Antibody substitutions against a Sphingomonadales globin

The target is a globin from Sphingomonadales: MADPRSALIQARLERYVAERGDPAAAVLDRFFARYPEARANFARHSPGNPEKLETEMVGNTLYYVMTWFDSPVEARIYFDTSVPQHRVALDVPPDWYRAFIEVTLDEIEAAVPAEGAAEAAAWAEVREALVGLVERNRFV

The starting antibody Fv, numbered sequentially along each chain, is: VH: QVQLVQSGAEVKKPGASVKVSCKASGYTSTYYISHWVRQAPGQGLEWMGRIVSFSPSTKYAPRLQDRVTMTRDTSTSTVYMELSSLRSEDTAVYYCARDYNKSKIYWGQGTTVTVSS VL: DVVMTQSPLSLPVTLGQPASISCKSSQSFSSERDLRYFNWFQQRPGQSPRRLIYWASKRDSGVPDRFSGSGSGTDFTLKISRVEAEDVGVYYCMQNLVDYATFGQGTRLEIK

The predicted pose of the binder on its target:
């Protein structure tokens, strides 16, 4: 049975996309303003088309934001695998991974006001959950 | 480079249905809204509806909502518009459009649908 | 239905001169956020439509700065500061403020 909080997450993202389109470019602007050195890392690991990898990472983050309440085990498996793998194989420090999640949520929350306390609480809960998944894998 | 490619022209009889496809290449995000707009010969633009790719949710023009259905296949970045119970006044060029980012909207090349007895 | 009414419907202009197109909405754009749901489109002969202006006043990528949009409430204006030959076509305003979008009737811009 679908968790009703998933609908609150989806509704806010729908309003964002209706007003601003795909979040990817704006999220990437926030991230690279904070970590400009990360551009070289994406270019090194996706020669010829780093923009595709960058966009896919925003899309993956949004996928786990939208599915957290209905599929938390899927998110746990993904982050438990990818955070250590990105650190070891791709030179992605956990700080960048955490910041990437944070700036994705920051962009949407800054652009689109929450409609009611339940929507705000659901978005805050997803933030805490996904950041927590990065943090529990920081030293693995 | 993003390109939207629509399916080919259709000739239909009154009462039939038509399904037009619109496939994106060069950009594979699943976070977009796709719109359908039609234009009868010599006439202006008429908005038909839109689909949000990731929910998915749809909204249709009130005059068409009993006859139009929009669907998508995110794995192929394709959106479909189906119009049923066709009438001669449905003869038009049908355009898809996608809003991928705040500063650019993309358009398909148009699909001519001709409804004649 | 929200009705978008454009004037003029036909606009002959001399090359290099300014042009102005008006759009009136039957429903008011009462807040600053509402303006995010007002757009201008151009359709050159034989081509697909192209968005020129979004959020009432912001230019789409690749749109020359001779195009500008303004307005609030029920009254909106598209201006072209110096008309060029490539500007020939039909211009449409569009709202999607309510559950559905509607276009104006179109304004045909022609070179005298």
């Amino acid at each position: 049975m679908a968790d009703p909080r998933s609908a609150l997450i989806q509704a806010r993202l729908e309003r964002y996309v209706a007003e601003r389109g795909d979040p990817a470019a704006a999220v990437l602007d926030r991230f690279f303003a904070r970590y400009p050195e990360a551009r070289a890392n994406f270019a090194r690991h996706s020669p010829g088309n780093p923009e595709k990898l960058e966009t896919e990472m925003v899309g993956n983050t949004l996928y786990y934001v939208m599915t957290w309440f209905d599929s938390p085990v899927e998110a746990r498996i993904y982050f438990d695998t990818s955070v250590p793998q990105h650190r070891v194989a791709l030179d992605v420090p956990p700080d960048w991974y955490r910041a990437f999640i944070e700036v994705t949520l920051d962009e949407i929350e800054a652009a689109v006001p929450a409609e009611g306390a339940a929507e705000a609480a659901a978005w805050a809960e997803v933030r805490e959950a996904l950041v927590g998944l990065v943090e529990r894998n920081r030293f693995v | 480079q993003v390109q939207l490619v629509q399916s080919g022209a259709e000739v239909k009889k009154p009462g039939a249905s038509v399904k037009v496809s619109c496939k994106a290449s060069g950009y594979t995000s699943t976070y977009y809204i796709s719109h359908w707009v039609r234009q009868a010969p010599g006439q202006g633009l008429e908005w038909m509806g839109r689909i949000v790719s990731f929910s998915p949710s749809t909204k249709y023009a009130p005059r068409l909502q009993d006859r139009v259905t929009m669907t998508r296949d995110t794995s192929t970045s394709t959106v479909y518009m189906e119009l049923s119970s066709l009438r001669s006044e449905d003869t038009a060029v049908y355009y898809c459009a996608r809003d991928y980012n705040k500063s650019k909207i993309y358009w398909g090349q148009g699909t001519t649908v001709t409804v004649s007895s | 239905d929200v009705v978008m009414t454009q004037s003029p419907l036909s606009l002959p202009v001399t090359l290099g001169q300014p042009a102005s197109i008006s759009c009136k909405s039957s429903q008011s754009f009462s807040s600053e956020r509402d303006l995010r749901y007002f757009n201008w489109f151009q359709q050159r002969p034989g081509q697909s439509p192209r968005r020129l202006i979004y959020w009432a006043s912001k230019r789409d990528s690749g749109v020359p700065d001779r195009f500008s949009g303004s307005g609030s409430g029920t009254d909106f204006t598209l201006k072209i500061s110096r008309v060029e030959a490539e500007d020939v076509g039909v211009y449409y305003c569009m709202q999607n403020l309510v559950d559905y979008a509607t276009f104006g009737q179109g304004t045909r811009l022609e070179i005298k």

Every structure and outcome here reflects a computed view of the interface rather than a laboratory measurement.

The first mutant changes heavy serine 29 to tyrosine and heavy tyrosine 100 to proline, and ranks far worse than the start. Both original residues hydrogen-bond to target Asp22, heavy Ser29 from CDR-H1 and heavy Tyr100 through its CDR-H3 backbone. The mutant has no reliable pose, so its contacts cannot explain the drop.

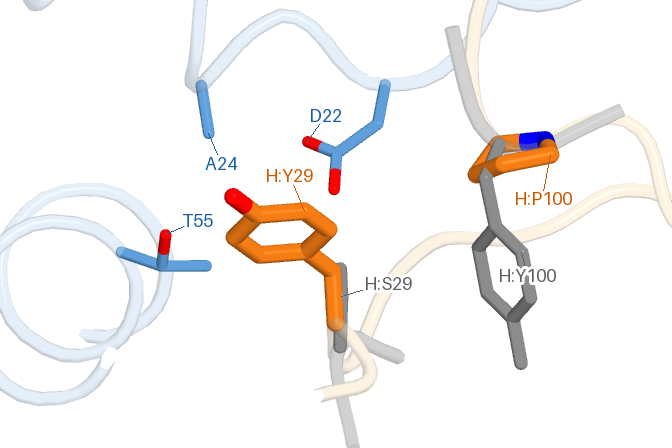
Heavy serine 29 to tyrosine and tyrosine 100 to proline, with old side chains gray, new ones orange and target Asp22, Ala24 and Thr55 blue. These views use one predicted model apiece and draw its polar contacts as dashes; only those that persist from model to model count as bonds in the text.

Changing heavy tyrosine 32 to leucine and heavy serine 55 to arginine is predicted to be very damaging. Heavy Tyr32 only grazes target Val17, while heavy Ser55 in CDR-H2 hydrogen-bonds to target Glu14. Arginine could pair with that acid, but no dependable pose emerges, perhaps because it is too long.

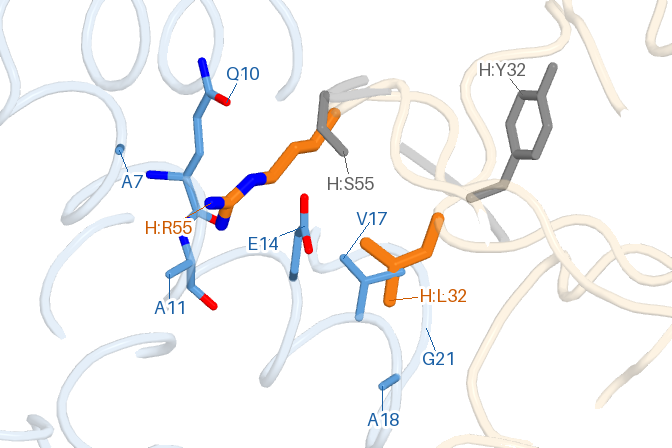
Heavy tyrosine 32 to leucine and serine 55 to arginine, with target Gln10, Glu14 and Val17.

Heavy tyrosine 100 to aspartate with light arginine 33 to tyrosine is computed to be highly unfavorable. Light Arg33, in CDR-L1, forms a salt bridge with target Glu19, hydrogen-bonds to the backbone of target Ala111 and rests against target Pro113. The new placement is uncertain, but tyrosine cannot make that bridge, and aspartate may repel target Asp22.

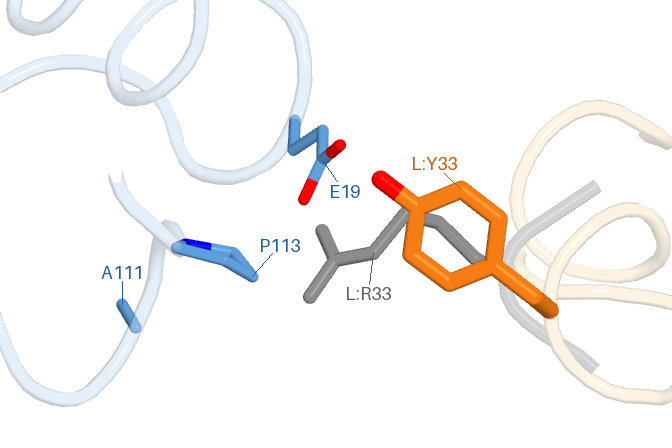
Light arginine 33 to tyrosine, with target Glu19, Ala111 and Pro113.

A mutant combining heavy phenylalanine 54 to alanine and heavy serine 55 to arginine ranks far worse. Heavy Phe54 lies against target Leu13, Glu14, Val17 and Met66, a mostly hydrophobic helical patch. Alanine probably leaves this uncovered, although there is no trustworthy pose and the arginine may share the blame.

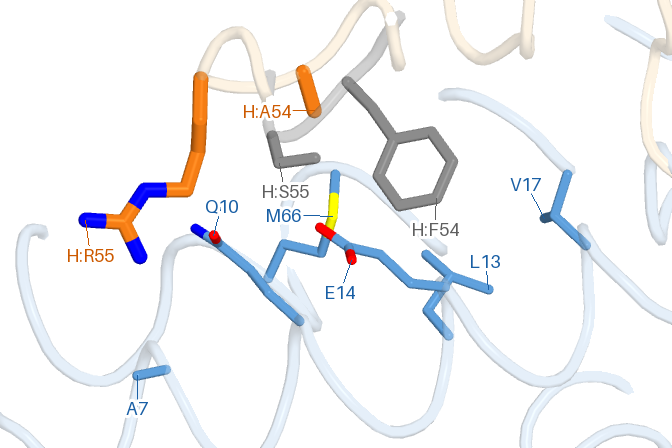
Heavy phenylalanine 54 to alanine and serine 55 to arginine, with target Leu13, Glu14, Val17 and Met66.

Heavy tyrosine 31 to aspartate plus heavy aspartate 99 to leucine is predicted to be severely damaging. Heavy Tyr31 nestles among target Leu13, Gly59, Leu62 and Met66 and hydrogen-bonds to the target backbone at Gly59 and Tyr63, whereas heavy Asp99 hardly meets the globin. Burying a charge there is plausibly costly, though the new contacts are unresolved.

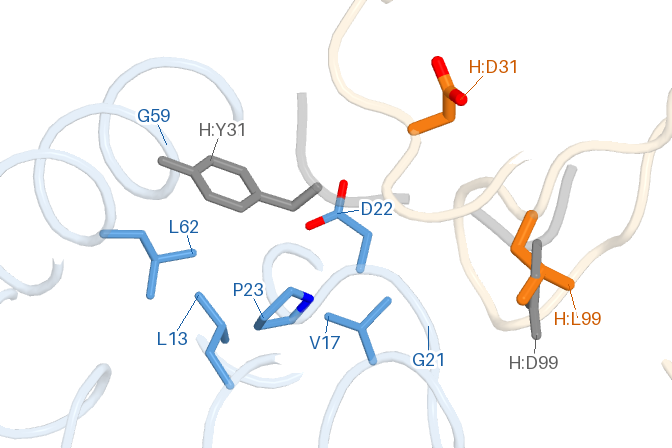
Heavy tyrosine 31 to aspartate and aspartate 99 to leucine, with target Leu13, Val17, Gly59 and Leu62.

With heavy serine 29 to histidine and heavy phenylalanine 54 to methionine, the design ranks far worse. It cannot be placed with confidence. Histidine may be too bulky beside target Asp22, and methionine, though hydrophobic, lacks the flat ring that covers the patch around target Val17.

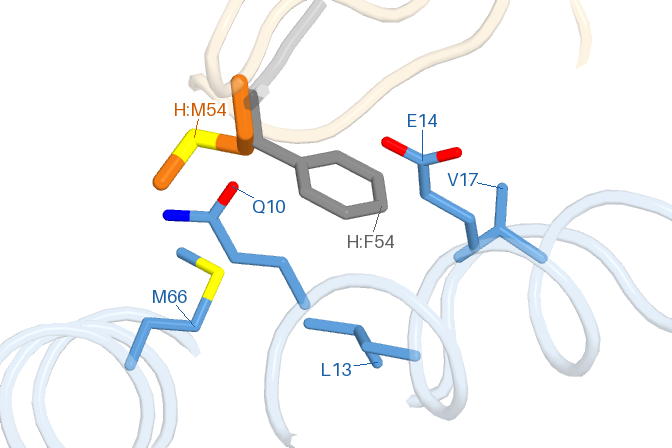
Heavy phenylalanine 54 to methionine, with target Leu13, Val17 and Met66.

Pairing heavy tyrosine 31 to asparagine with light arginine 33 to tyrosine is computed to be strongly unfavorable. No clear pose results. Asparagine is probably too short to reproduce the ring's packing, and the light substitution removes a charge partner for target Glu19.

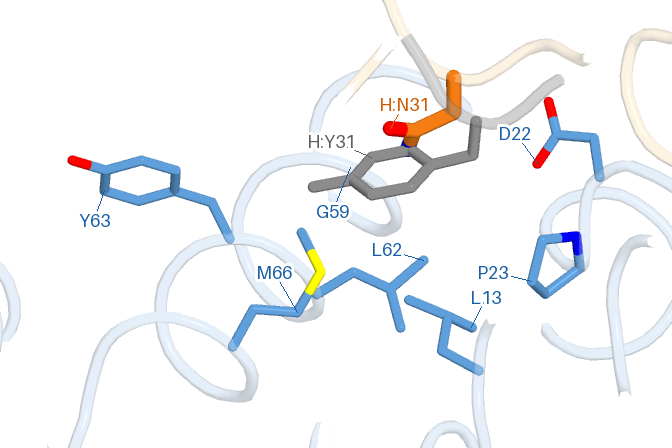
Heavy tyrosine 31 to asparagine, with target Leu13, Gly59, Leu62 and Tyr63.

The next mutant, heavy asparagine 101 to arginine and light arginine 33 to glutamate, ranks far worse. Heavy Asn101 only brushes target Arg20, Gly21 and Asp22. The light substitution turns the salt-bridge partner of target Glu19 into a like charge, so repulsion is a reasonable guess in the absence of a reliable pose.

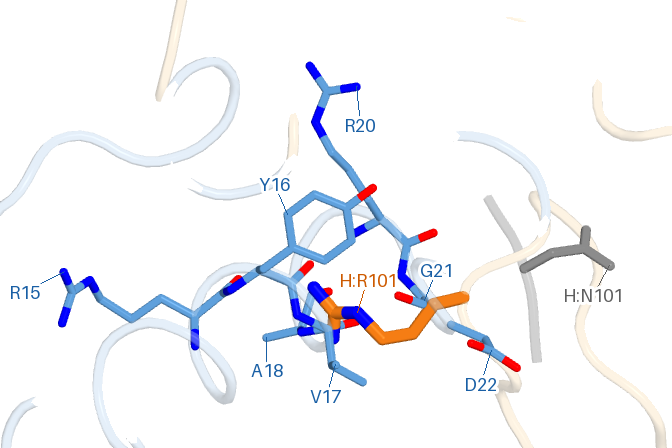
Heavy asparagine 101 to arginine, with target Arg20, Gly21 and Asp22.

Changing heavy valine 52 to lysine and heavy tyrosine 100 to serine is predicted to be very damaging. Heavy Val52 sits against target Glu14, where a long lysine may fit poorly despite its complementary charge. Serine could in principle keep the backbone bond to target Asp22, but the pose is too uncertain to tell.

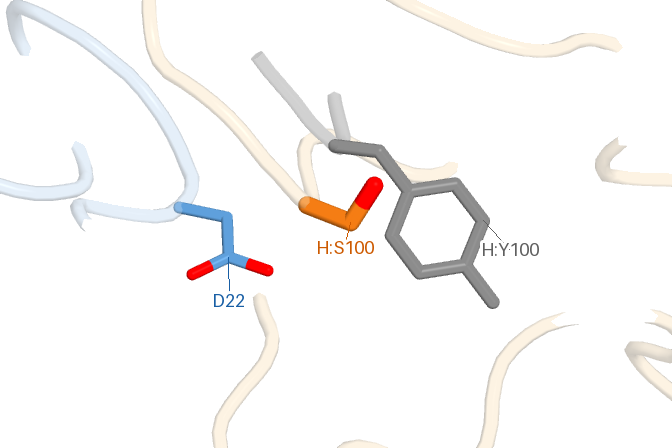
Heavy tyrosine 100 to serine, with target Asp22.

Heavy phenylalanine 54 to isoleucine with light tryptophan 55 to serine is computed to be highly unfavorable. Light Trp55, in CDR-L2, leans on target Arg20 and hydrogen-bonds to the backbone of target Glu19. No firm pose remains, possibly because each antibody chain loses an aromatic contact.

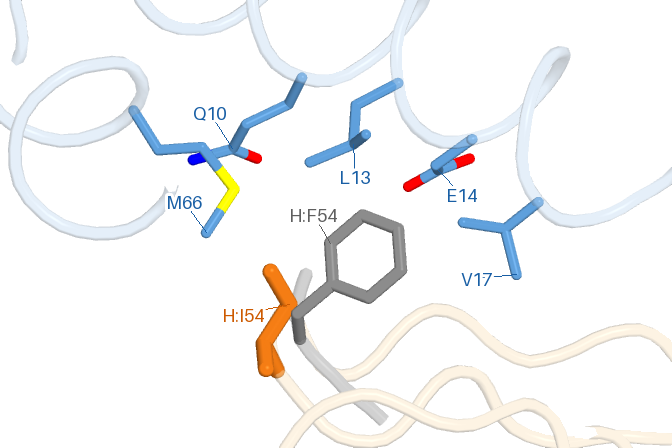
Heavy phenylalanine 54 to isoleucine, with target Leu13, Val17 and Met66.

A mutant carrying heavy tyrosine 31 to arginine and heavy tyrosine 100 to leucine ranks far worse. Its contacts cannot be assigned. Arginine, like aspartate and asparagine before it, may be a poor replacement for a ring among the target's leucines, though none of the three is tested alone.

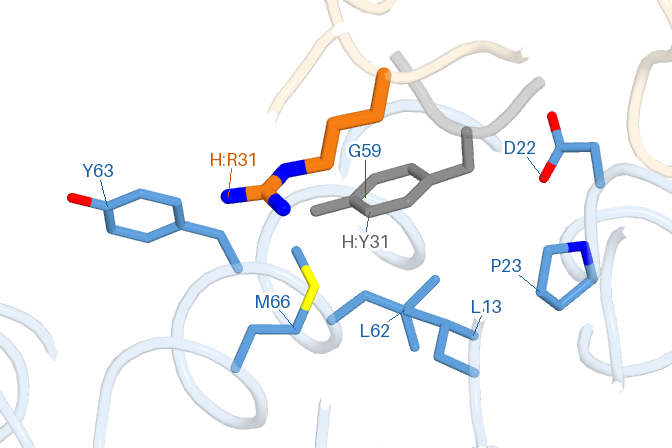
Heavy tyrosine 31 to arginine, with target Leu13, Leu62 and Met66.

Heavy isoleucine 33 to aspartate plus light tryptophan 55 to lysine ranks worse, leaving the start as the best design so far. Heavy Ile33 originally touches target Val17 and Ala18. The antibody now adopts a different pose in which neither new residue keeps a steady target contact, suggesting that charges substitute poorly for this packing.

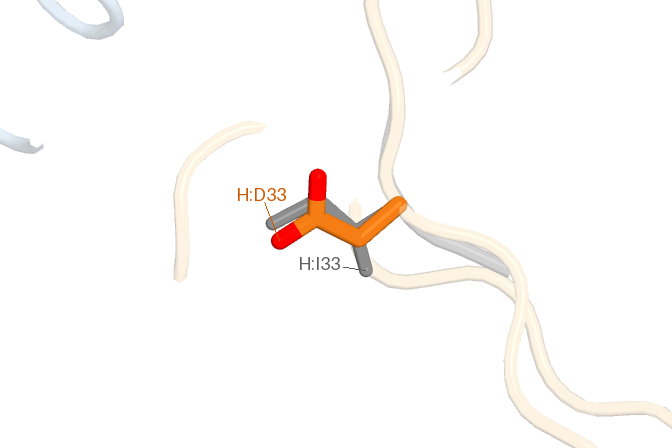
The site of heavy isoleucine 33 to aspartate.

Heavy threonine 30 to arginine with heavy tyrosine 100 to proline is predicted to be advantageous, and both substitutions are carried forward. Heavy Thr30 has no stable contact, but arginine reaches a target helix, lying against its Gly59 and hydrogen-bonding to its Asn60 and the backbone of its Glu56. Heavy Pro100 retains the backbone bond to target Asp22, while heavy Lys102 loses its own to target Arg20. The arginine's reach may explain the gain, but proline could also help by stiffening the loop.

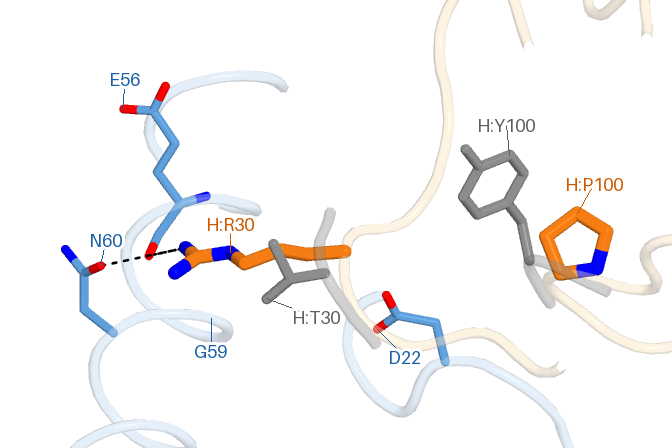
Heavy threonine 30 to arginine and tyrosine 100 to proline, with target Asp22, Glu56, Gly59 and Asn60.

Adding heavy valine 52 to proline and heavy lysine 104 to arginine is computed to be favorable, giving a new best design so far. Proline sits against target Glu14 as valine does, and heavy position 104 makes no steady target contact either way. Elsewhere, the backbones of heavy Arg30 and Tyr31 gain hydrogen bonds to target Asp22, while heavy Arg30 loses its bond to target Glu56. The benefit may therefore be indirect, through a settling of the loops.

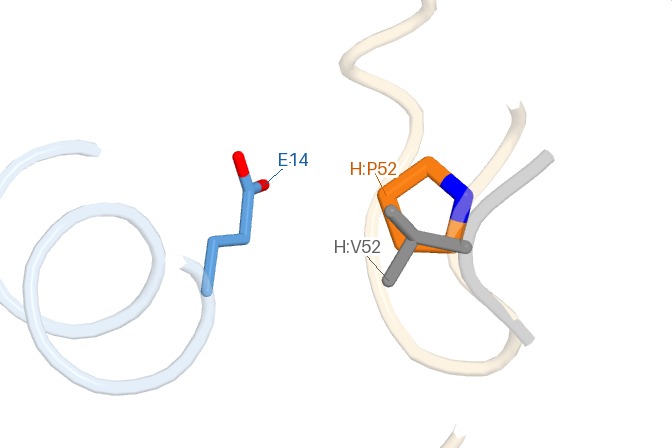
Heavy valine 52 to proline, with target Glu14.

Heavy serine 29 to tyrosine with heavy serine 55 to leucine ranks far worse than the best design so far. The serines hydrogen-bond to target Asp22 and Glu14 respectively, and heavy Ser55 also touches target Gln10. No convincing pose survives, perhaps because tyrosine crowds its site and leucine's side chain cannot hydrogen-bond. Since heavy Pro100 appears in an improved design, suspicion for the first mutant also falls on heavy Tyr29.

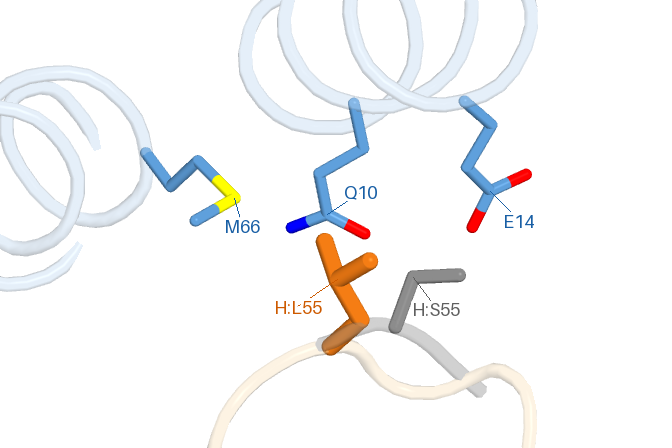
Heavy serine 55 to leucine, with target Gln10, Glu14 and Met66.

The best design overall carries heavy Arg30, Pro52, Pro100 and Arg104, has a confidently predicted interface and ranks far better than the start: VH: QVQLVQSGAEVKKPGASVKVSCKASGYTSRYYISHWVRQAPGQGLEWMGRIPSFSPSTKYAPRLQDRVTMTRDTSTSTVYMELSSLRSEDTAVYYCARDPNKSRIYWGQGTTVTVSS VL: DVVMTQSPLSLPVTLGQPASISCKSSQSFSSERDLRYFNWFQQRPGQSPRRLIYWASKRDSGVPDRFSGSGSGTDFTLKISRVEAEDVGVYYCMQNLVDYATFGQGTRLEIK

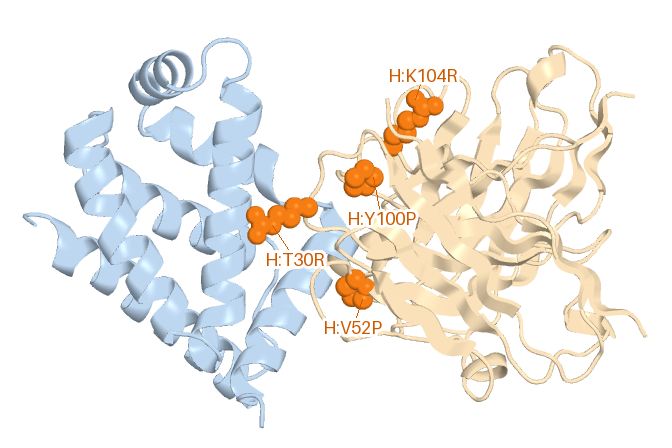
The whole complex, with the target pale blue, the antibody pale orange and side chains that differ from the start as orange spheres.

Against this globin, the predictions favor aromatic rings at heavy 31 and 54 over the target's Leu13 and Met66 patch, with a hydrophobic side chain at heavy 33. They favor small hydrogen-bonding serines at heavy 29 and 55, facing target Asp22 and Glu14. Around target Glu19, they favor keeping light Arg33 and Trp55, alongside the unvaried light Arg36 and Tyr37.

The predicted gains come with a long polar side chain at heavy 30 and prolines at heavy 52 and 100, where compact packing or a backbone bond seems sufficient. The changes to avoid appear to be bulk at the two serines, loss of the interface rings at heavy 31, heavy 54 and light 55, charge on the hydrophobic patch and removal of the positive charge at light 33. Because every mutant carries two substitutions, each single-position preference remains an inference.